The starting design is a 69-residue minibinder that lays its second helix across the target, a methylated-DNA-[protein]-cysteine S-methyltransferase DNA binding domain-containing protein from Saccharibacillus. The binding effects described here, like the structures behind them, are computed and have not been measured.

Target sequence: MNEKERLRAEFDAEFLKELEAAEAEERQAAGRIADEEYSTAEQEWQALAPFTRAVVETIRAIPRGKVMSYGQVAAAAGSPRGARQVVRILHTLSRKYALPWHRVVNIRGEIALDEHGGGGEQQERLEAEGVEFGLGGKIDLSRYRHDGDS

Starting binder: SDEEEAERLYRRAMRLARELRGELPERDPDRIFLNHLMNLARTDDEEERRRVYEDIIRFVEEVRRRRAQ

Predicted structure:
Amino acid sequence: MNEKERLRAEFDAEFLKELEAAEAEERQAAGRIADEEYSTAEQEWQALAPFTRAVVETIRAIPRGKVMSYGQVAAAAGSPRGARQVVRILHTLSRKYALPWHRVVNIRGEIALDEHGGGGEQQERLEAEGVEFGLGGKIDLSRYRHDGDS
Amino acid sequence: SDEEEAERLYRRAMRLARELRGELPERDPDRIFLNHLMNLARTDDEEERRRVYEDIIRFVEEVRRRRAQ
């Protein structure tokens, strides 16, 4: 190997090192973007605890014009004592999974009322679905409760 | 007594909840969650009710901490 070939080899090695560094950065950026897209919907859904997934599925399955109590949702999802976790799930996942959060009420058929006795957006959504509010702002669960059976 | 302590807990939780709710827009996710907690607290089970009141206080404190930044 003569002097010119040795110098070319040294130049090529340095260039290849720079090219490998640029490709590594590009792969890392591409991988980070792809991992982010790949990890959003599908991985996040599969990473949910089984109870949490069951709660999300139970709430999404409540038909228009029907309601369930927090305790009913928890029981249908496999943990009858999980009503507080149902509320936490409603808070953290309602927007993400487009949950019909307005269809979940207490065991008495009540929703939270403001200082003037109005039920706000929850009442508006339920009324738009055909749910009637009785005296004192209570929903007649004998008419509107969804059983949650499948 | 346990009953006096529970009553103080209830009154504090409900006061904090109403104050925060009045500061939040109607469609704010924190307001919706607060409404669900307040509604869950209307249970006949005293132990569950106490835990929900504790959840309300912790939630209000967390929201206030978040919004102070």

From that second helix, the binder's F33, H36, L37 and L40 surround target V87, while N39 reaches toward the target loop containing N106. The third helix passes target R84 and H91, and charged residues in the binder's loops pair with target R108, E110 and E121. Each variant is built on the current lead, initially this design.

The first variant carries R42H. The binder's R42 forms a salt bridge with target E110 while sitting near the like-charged R108. The change is predicted to be strongly unfavorable for binding. The histidine hydrogen-bonds to target R108 through its backbone, but the bridge is gone and binder N39 pulls away from target N106. A shorter, mostly neutral side chain is probably a poor partner for the glutamate.

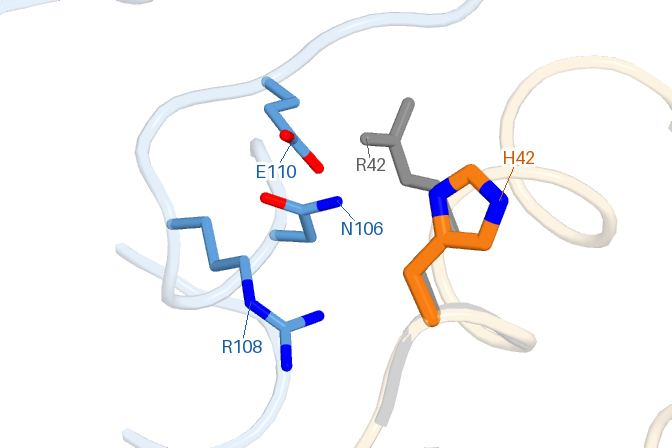
R42H near target N106, R108 and E110, with the old side chain in gray, the new one in orange and target residues in blue. Only one of the repeated predictions is pictured each time, with dashes for its possible hydrogen bonds; the text follows the consensus of the predictions, so the two can differ.

I32V and F33I come together, at positions that rest on target W101 and on target V87 and H91, respectively. Compared with the current lead, this binder shows a large loss of predicted affinity. It cannot be placed reliably on the target. Both side chains shrink, which may loosen the packing, though neither can be singled out.

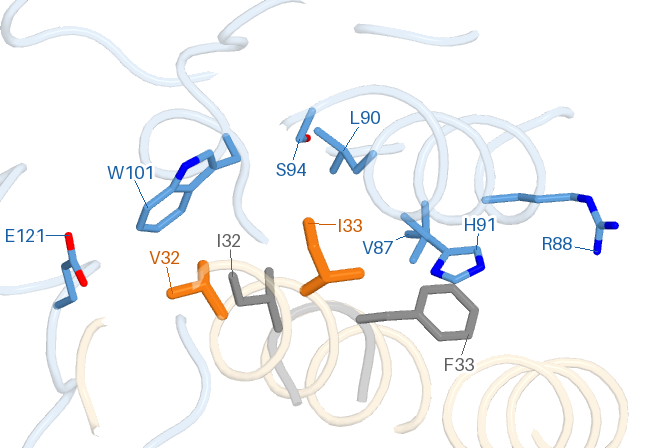
I32V and F33I with target V87, H91, W101 and nearby residues.

Next are R21E and R58Q. The binder's R21 hydrogen-bonds to the backbone of target L113, and R58 lies near target R84. For this pair, modelled binding is lower. E21 only grazes target D114, and Q58 finds no lasting partner. Trading a hydrogen-bond donor for an acid beside an acidic loop may outweigh any relief from repulsion at position 58.

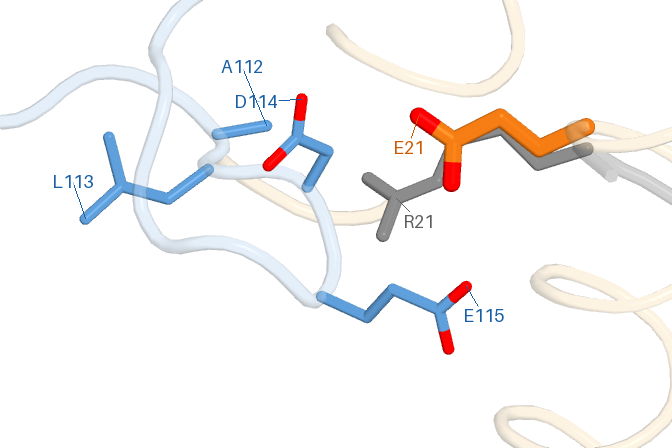
R21E beside target A112, L113, D114 and E115.

R42L puts a hydrophobic side chain in place of the arginine paired with target E110. It is predicted to be unfavorable for binding. Leucine lies against E110 but cannot form a salt bridge, and binder N39 again leaves target N106. Both replacements suggest that the positive charge is worth having here, even next to target R108.

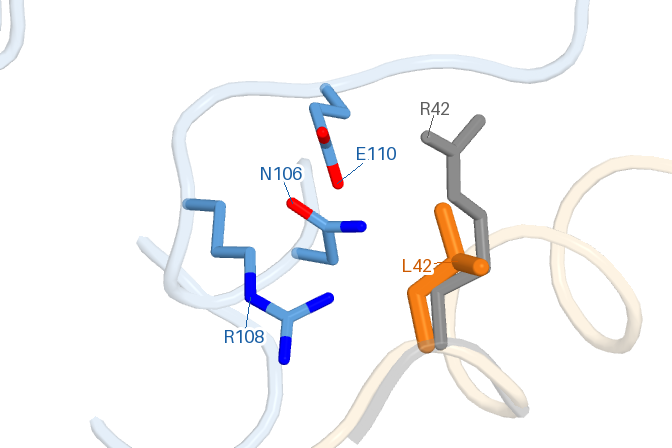
R42L with target N106, R108 and E110.

N39T alters an asparagine that hydrogen-bonds to target Y70, N106 and the backbone of E110. Against the current lead, the variant loses computed affinity. Threonine keeps the packing and the backbone bond to N106, and bonds to the backbone of target A112, but gives up the other polar links. Binder H36 also loses its bond to target W101. Threonine's branched shape may sit awkwardly in this stretch of helix.

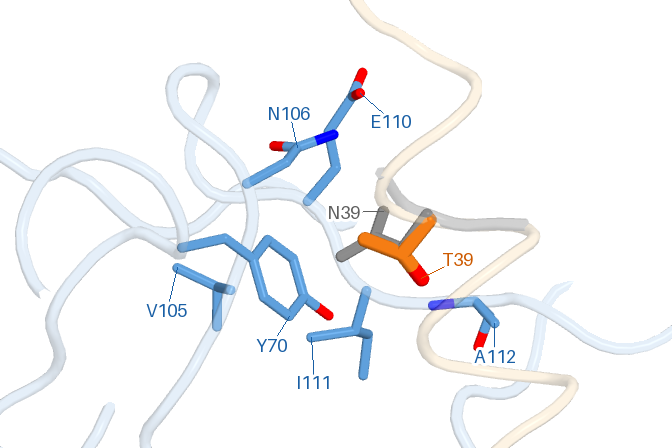
N39T among target Y70, N106, E110, I111 and A112.

L40D replaces the leucine nestled among target Y70, A83, R84 and V87. Predicted binding is much lower. No dependable bound arrangement emerges, plausibly because burying a carboxylate in this largely nonpolar patch is costly despite the arginine nearby.

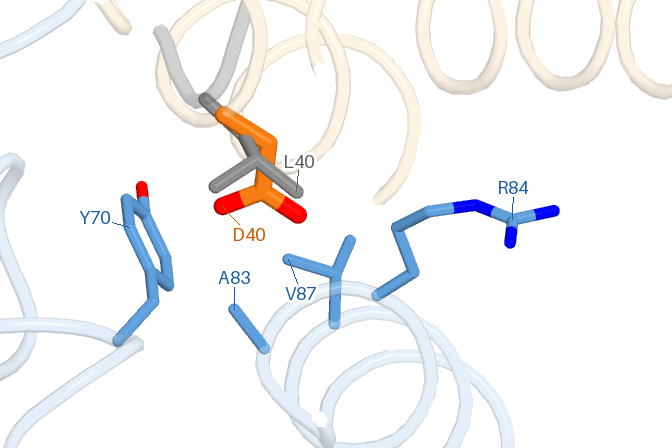
L40D, overlaid on the earlier design's pose, with target Y70, A83, R84 and V87.

P29Y changes a proline that just brushes target H91. The change is about neutral for modelled binding. Tyrosine leans on target R95, but a contact at the rim of the site seems to add little, and the earlier design remains the lead.

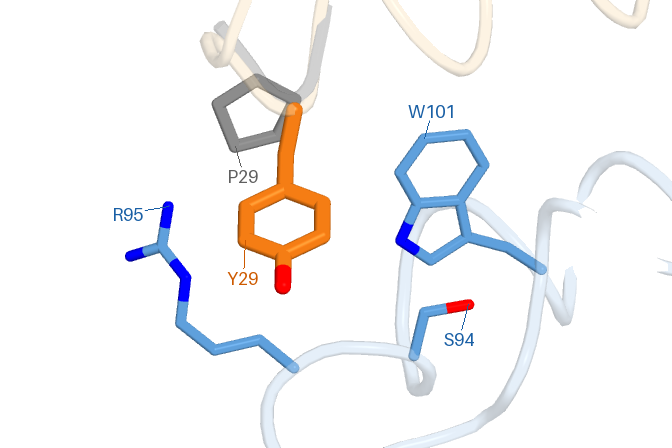
P29Y near target S94, R95 and W101.

F33L removes the aromatic ring lying on target V87 and H91. This binder shows a drop in expected affinity relative to the current lead. Leucine touches the same residues, yet binder E26 and H36 lose hydrogen bonds to the target backbone. A broad, flat ring may seat the helix better than a branched aliphatic group.

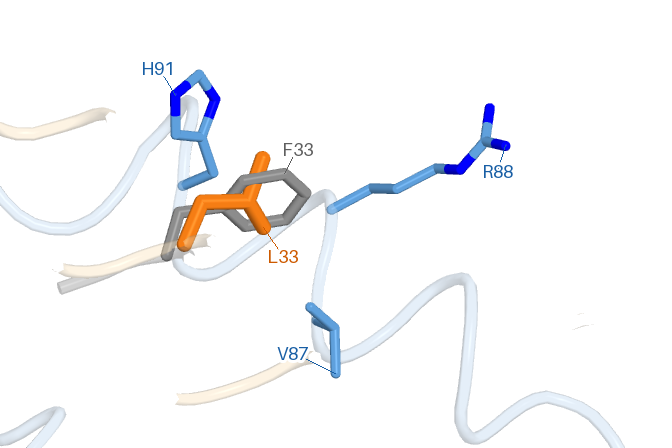
F33L against target V87, R88 and H91.

R21A trims away the arginine that reaches the backbone of target L113. Computed binding is lower. Alanine makes no consistent contact, and since this change comes alone, it suggests that the arginine's long-reaching hydrogen bond contributes.

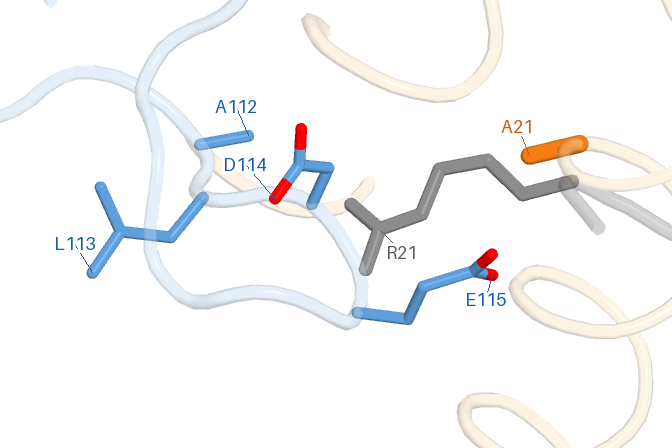
R21A opposite target A112, L113, D114 and E115.

R51G deletes a binder arginine pressed against another positive residue, target R84. The change is predicted to be favorable for binding, and this variant becomes the current lead. Glycine hardly meets R84, and binder L40 slips off target V87. Relief from charge repulsion is the likely benefit, apparently enough to offset glycine's usual cost in a helix.

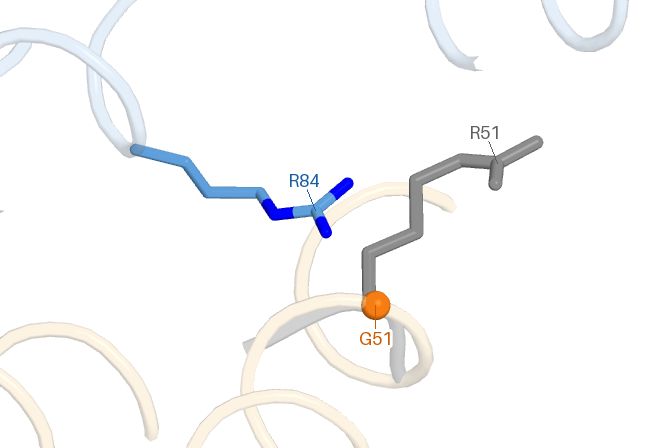
R51G beside target R84.

H36Y and N39R arrive together. The histidine hydrogen-bonds to target Y70 and the W101 backbone while touching V87 and L90, and the asparagine engages target N106, E110 and I111. Compared with the current lead, predicted affinity falls sharply. The binder has no convincing position on the target. Larger side chains may overcrowd the center of the interface, though their separate effects are unknown.

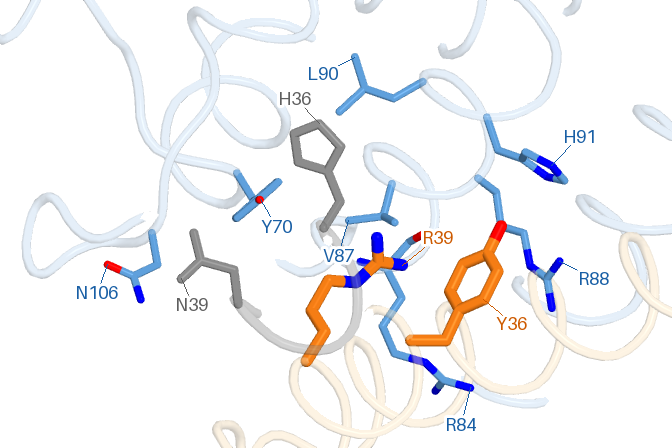
H36Y and N39R, overlaid on the earlier design's pose, with target Y70, V87, L90, N106 and neighbors.

F59H swaps out the third-helix phenylalanine resting on target H91. Modelled binding is lower. The histidine scarcely reaches H91, and binder H36 loses contact with target V87, L90 and W101. The larger, nonpolar ring may help brace the central helix.

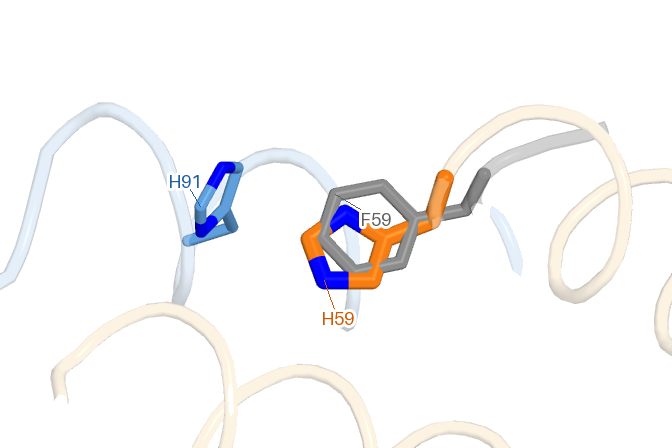
F59H next to target H91.

R21H and L40F change the arginine bonded to the target L113 backbone and the leucine touching target Y70, A83 and R84. The pair is predicted to be strongly unfavorable for binding. H21 has no stable partner. F40 keeps the leucine's contacts and adds target V87, but binder H36 leaves V87 and N39 loses its side-chain bond to target N106. Losing R21 probably hurts, as it does with alanine, and the bulky ring may add strain.

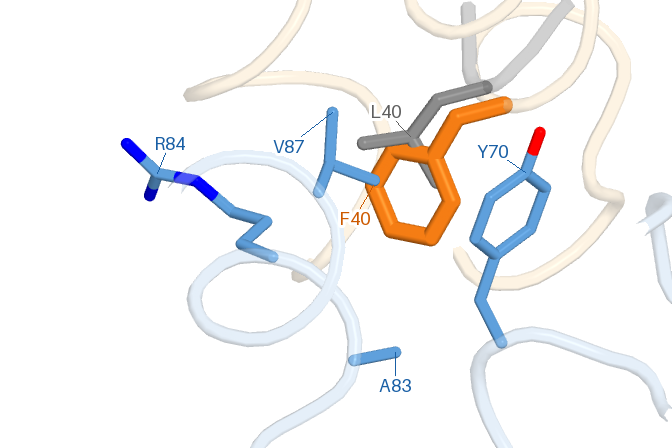
L40F among target Y70, A83, R84 and V87.

V52Q makes a polar residue of a valine lying against target R84. The variant shows essentially no change in computed affinity, so the current lead stays. Glutamine rests on R84 too, suggesting that this position tolerates either kind of side chain.

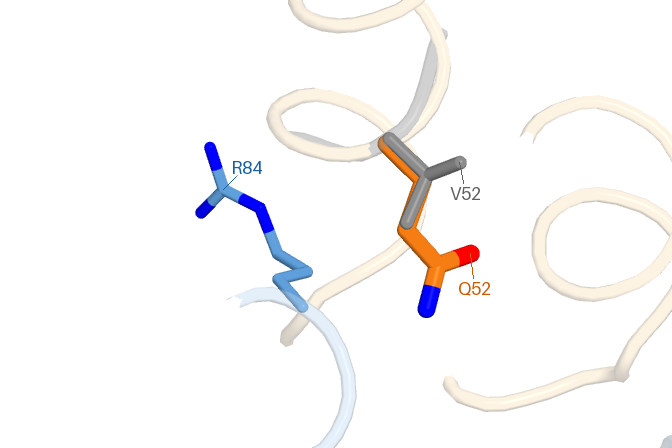
V52Q beside target R84.

F33Y comes with N39A. In the current lead, F33 covers target V87, R88 and H91, while N39 bonds to target N106 and E110. Predicted binding is higher, and both changes carry forward. Tyrosine keeps an aromatic ring on V87 and H91. Alanine retains the backbone bond to N106 and contact with target I111, so the asparagine's side-chain bonds appear dispensable in this setting. A small, helix-friendly residue may fit where threonine does poorly, but the gain cannot be assigned to either change alone.

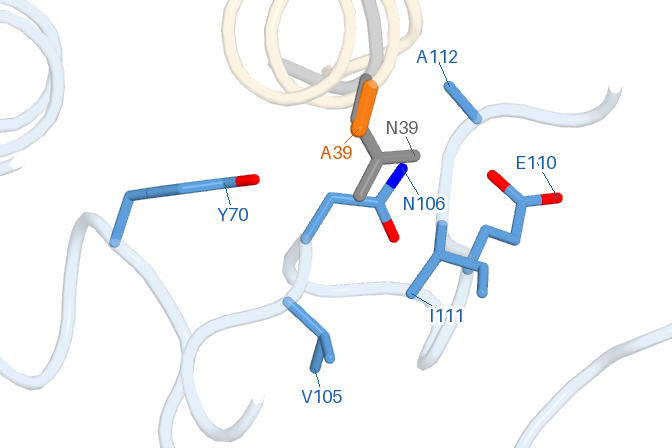
N39A among target Y70, N106, E110, I111 and A112.

E48L replaces a glutamate that lies against target R84 without forming a salt bridge. The change is favorable for predicted binding and joins the current lead. Leucine also rests on R84, while binder A39 gains contact with target Y70 and R42 settles closer to target E110. The leucine probably suits the nonpolar stem of the arginine.

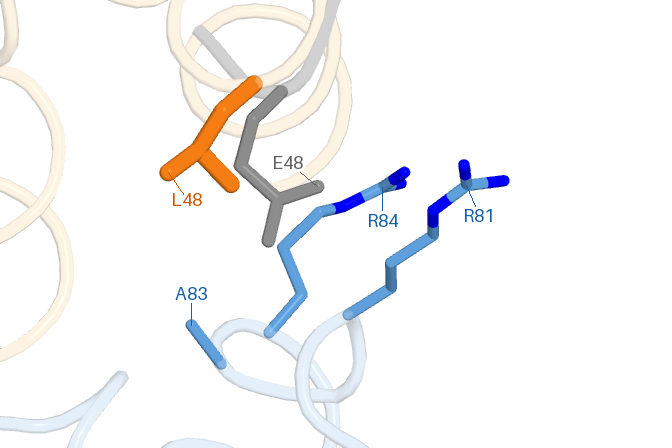
E48L near target R81, A83 and R84.

L37P and D55Q alter a leucine on target V87 and an aspartate salt-bridged to target R84. Relative to the current lead, this binder shows a large loss of expected affinity. Proline still touches V87 and glutamine bonds to the R84 backbone, but the bridge disappears, and binder R21, E26 and R27 lose contacts with target L113 and E121. Proline may distort the central helix, although the lost charge pair could matter too.

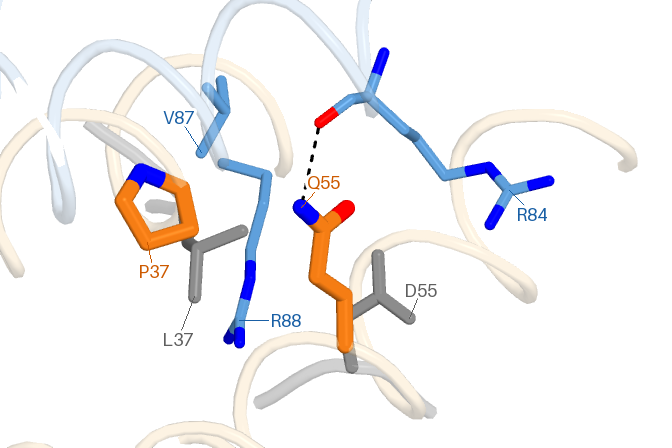
L37P and D55Q with target R84, V87 and R88.

The best design overall carries F33Y, N39A, E48L and R51G. It is predicted to bind far better than the start, with a confidently modelled interface.

Final binder: SDEEEAERLYRRAMRLARELRGELPERDPDRIYLNHLMALARTDDEELRRGVYEDIIRFVEEVRRRRAQ

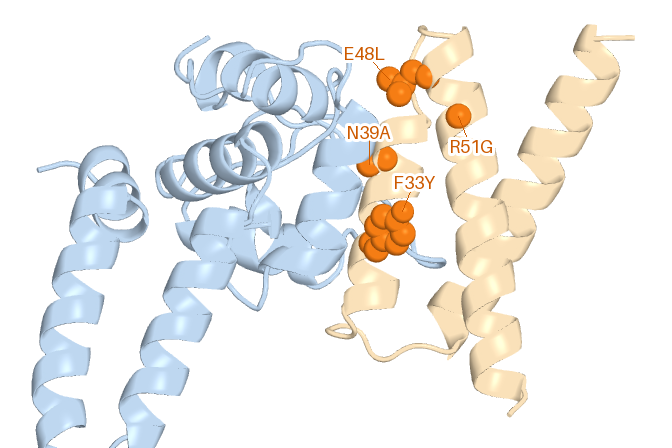
The final complex, with the target in pale blue, the binder in pale orange and the changed side chains as orange spheres.

For this target, the predictions favor an intact central helix over target Y70, V87 and H91. The binder does best with an aromatic ring at 33, histidine at 36 and leucines at 37 and 40, supported by phenylalanine at 59, though 36 and 37 change only in pairs. Position 39 can be as small as alanine, at least alongside Y33, with its backbone bonded to target N106. Arginines are preferred at 21 and 42, reaching the target's L113 backbone and E110. Around target R84, the favored arrangement is leucine at 48, no positive charge at 51 and the D55 salt bridge left in place, while 29 and 52 appear more forgiving.

The predictions argue against an acid at 40, threonine at 39 and an aliphatic residue at 33. More tentatively, since the evidence comes from paired changes, they also discourage extra bulk at 36, 39 or 40 and a proline in the middle of the central helix.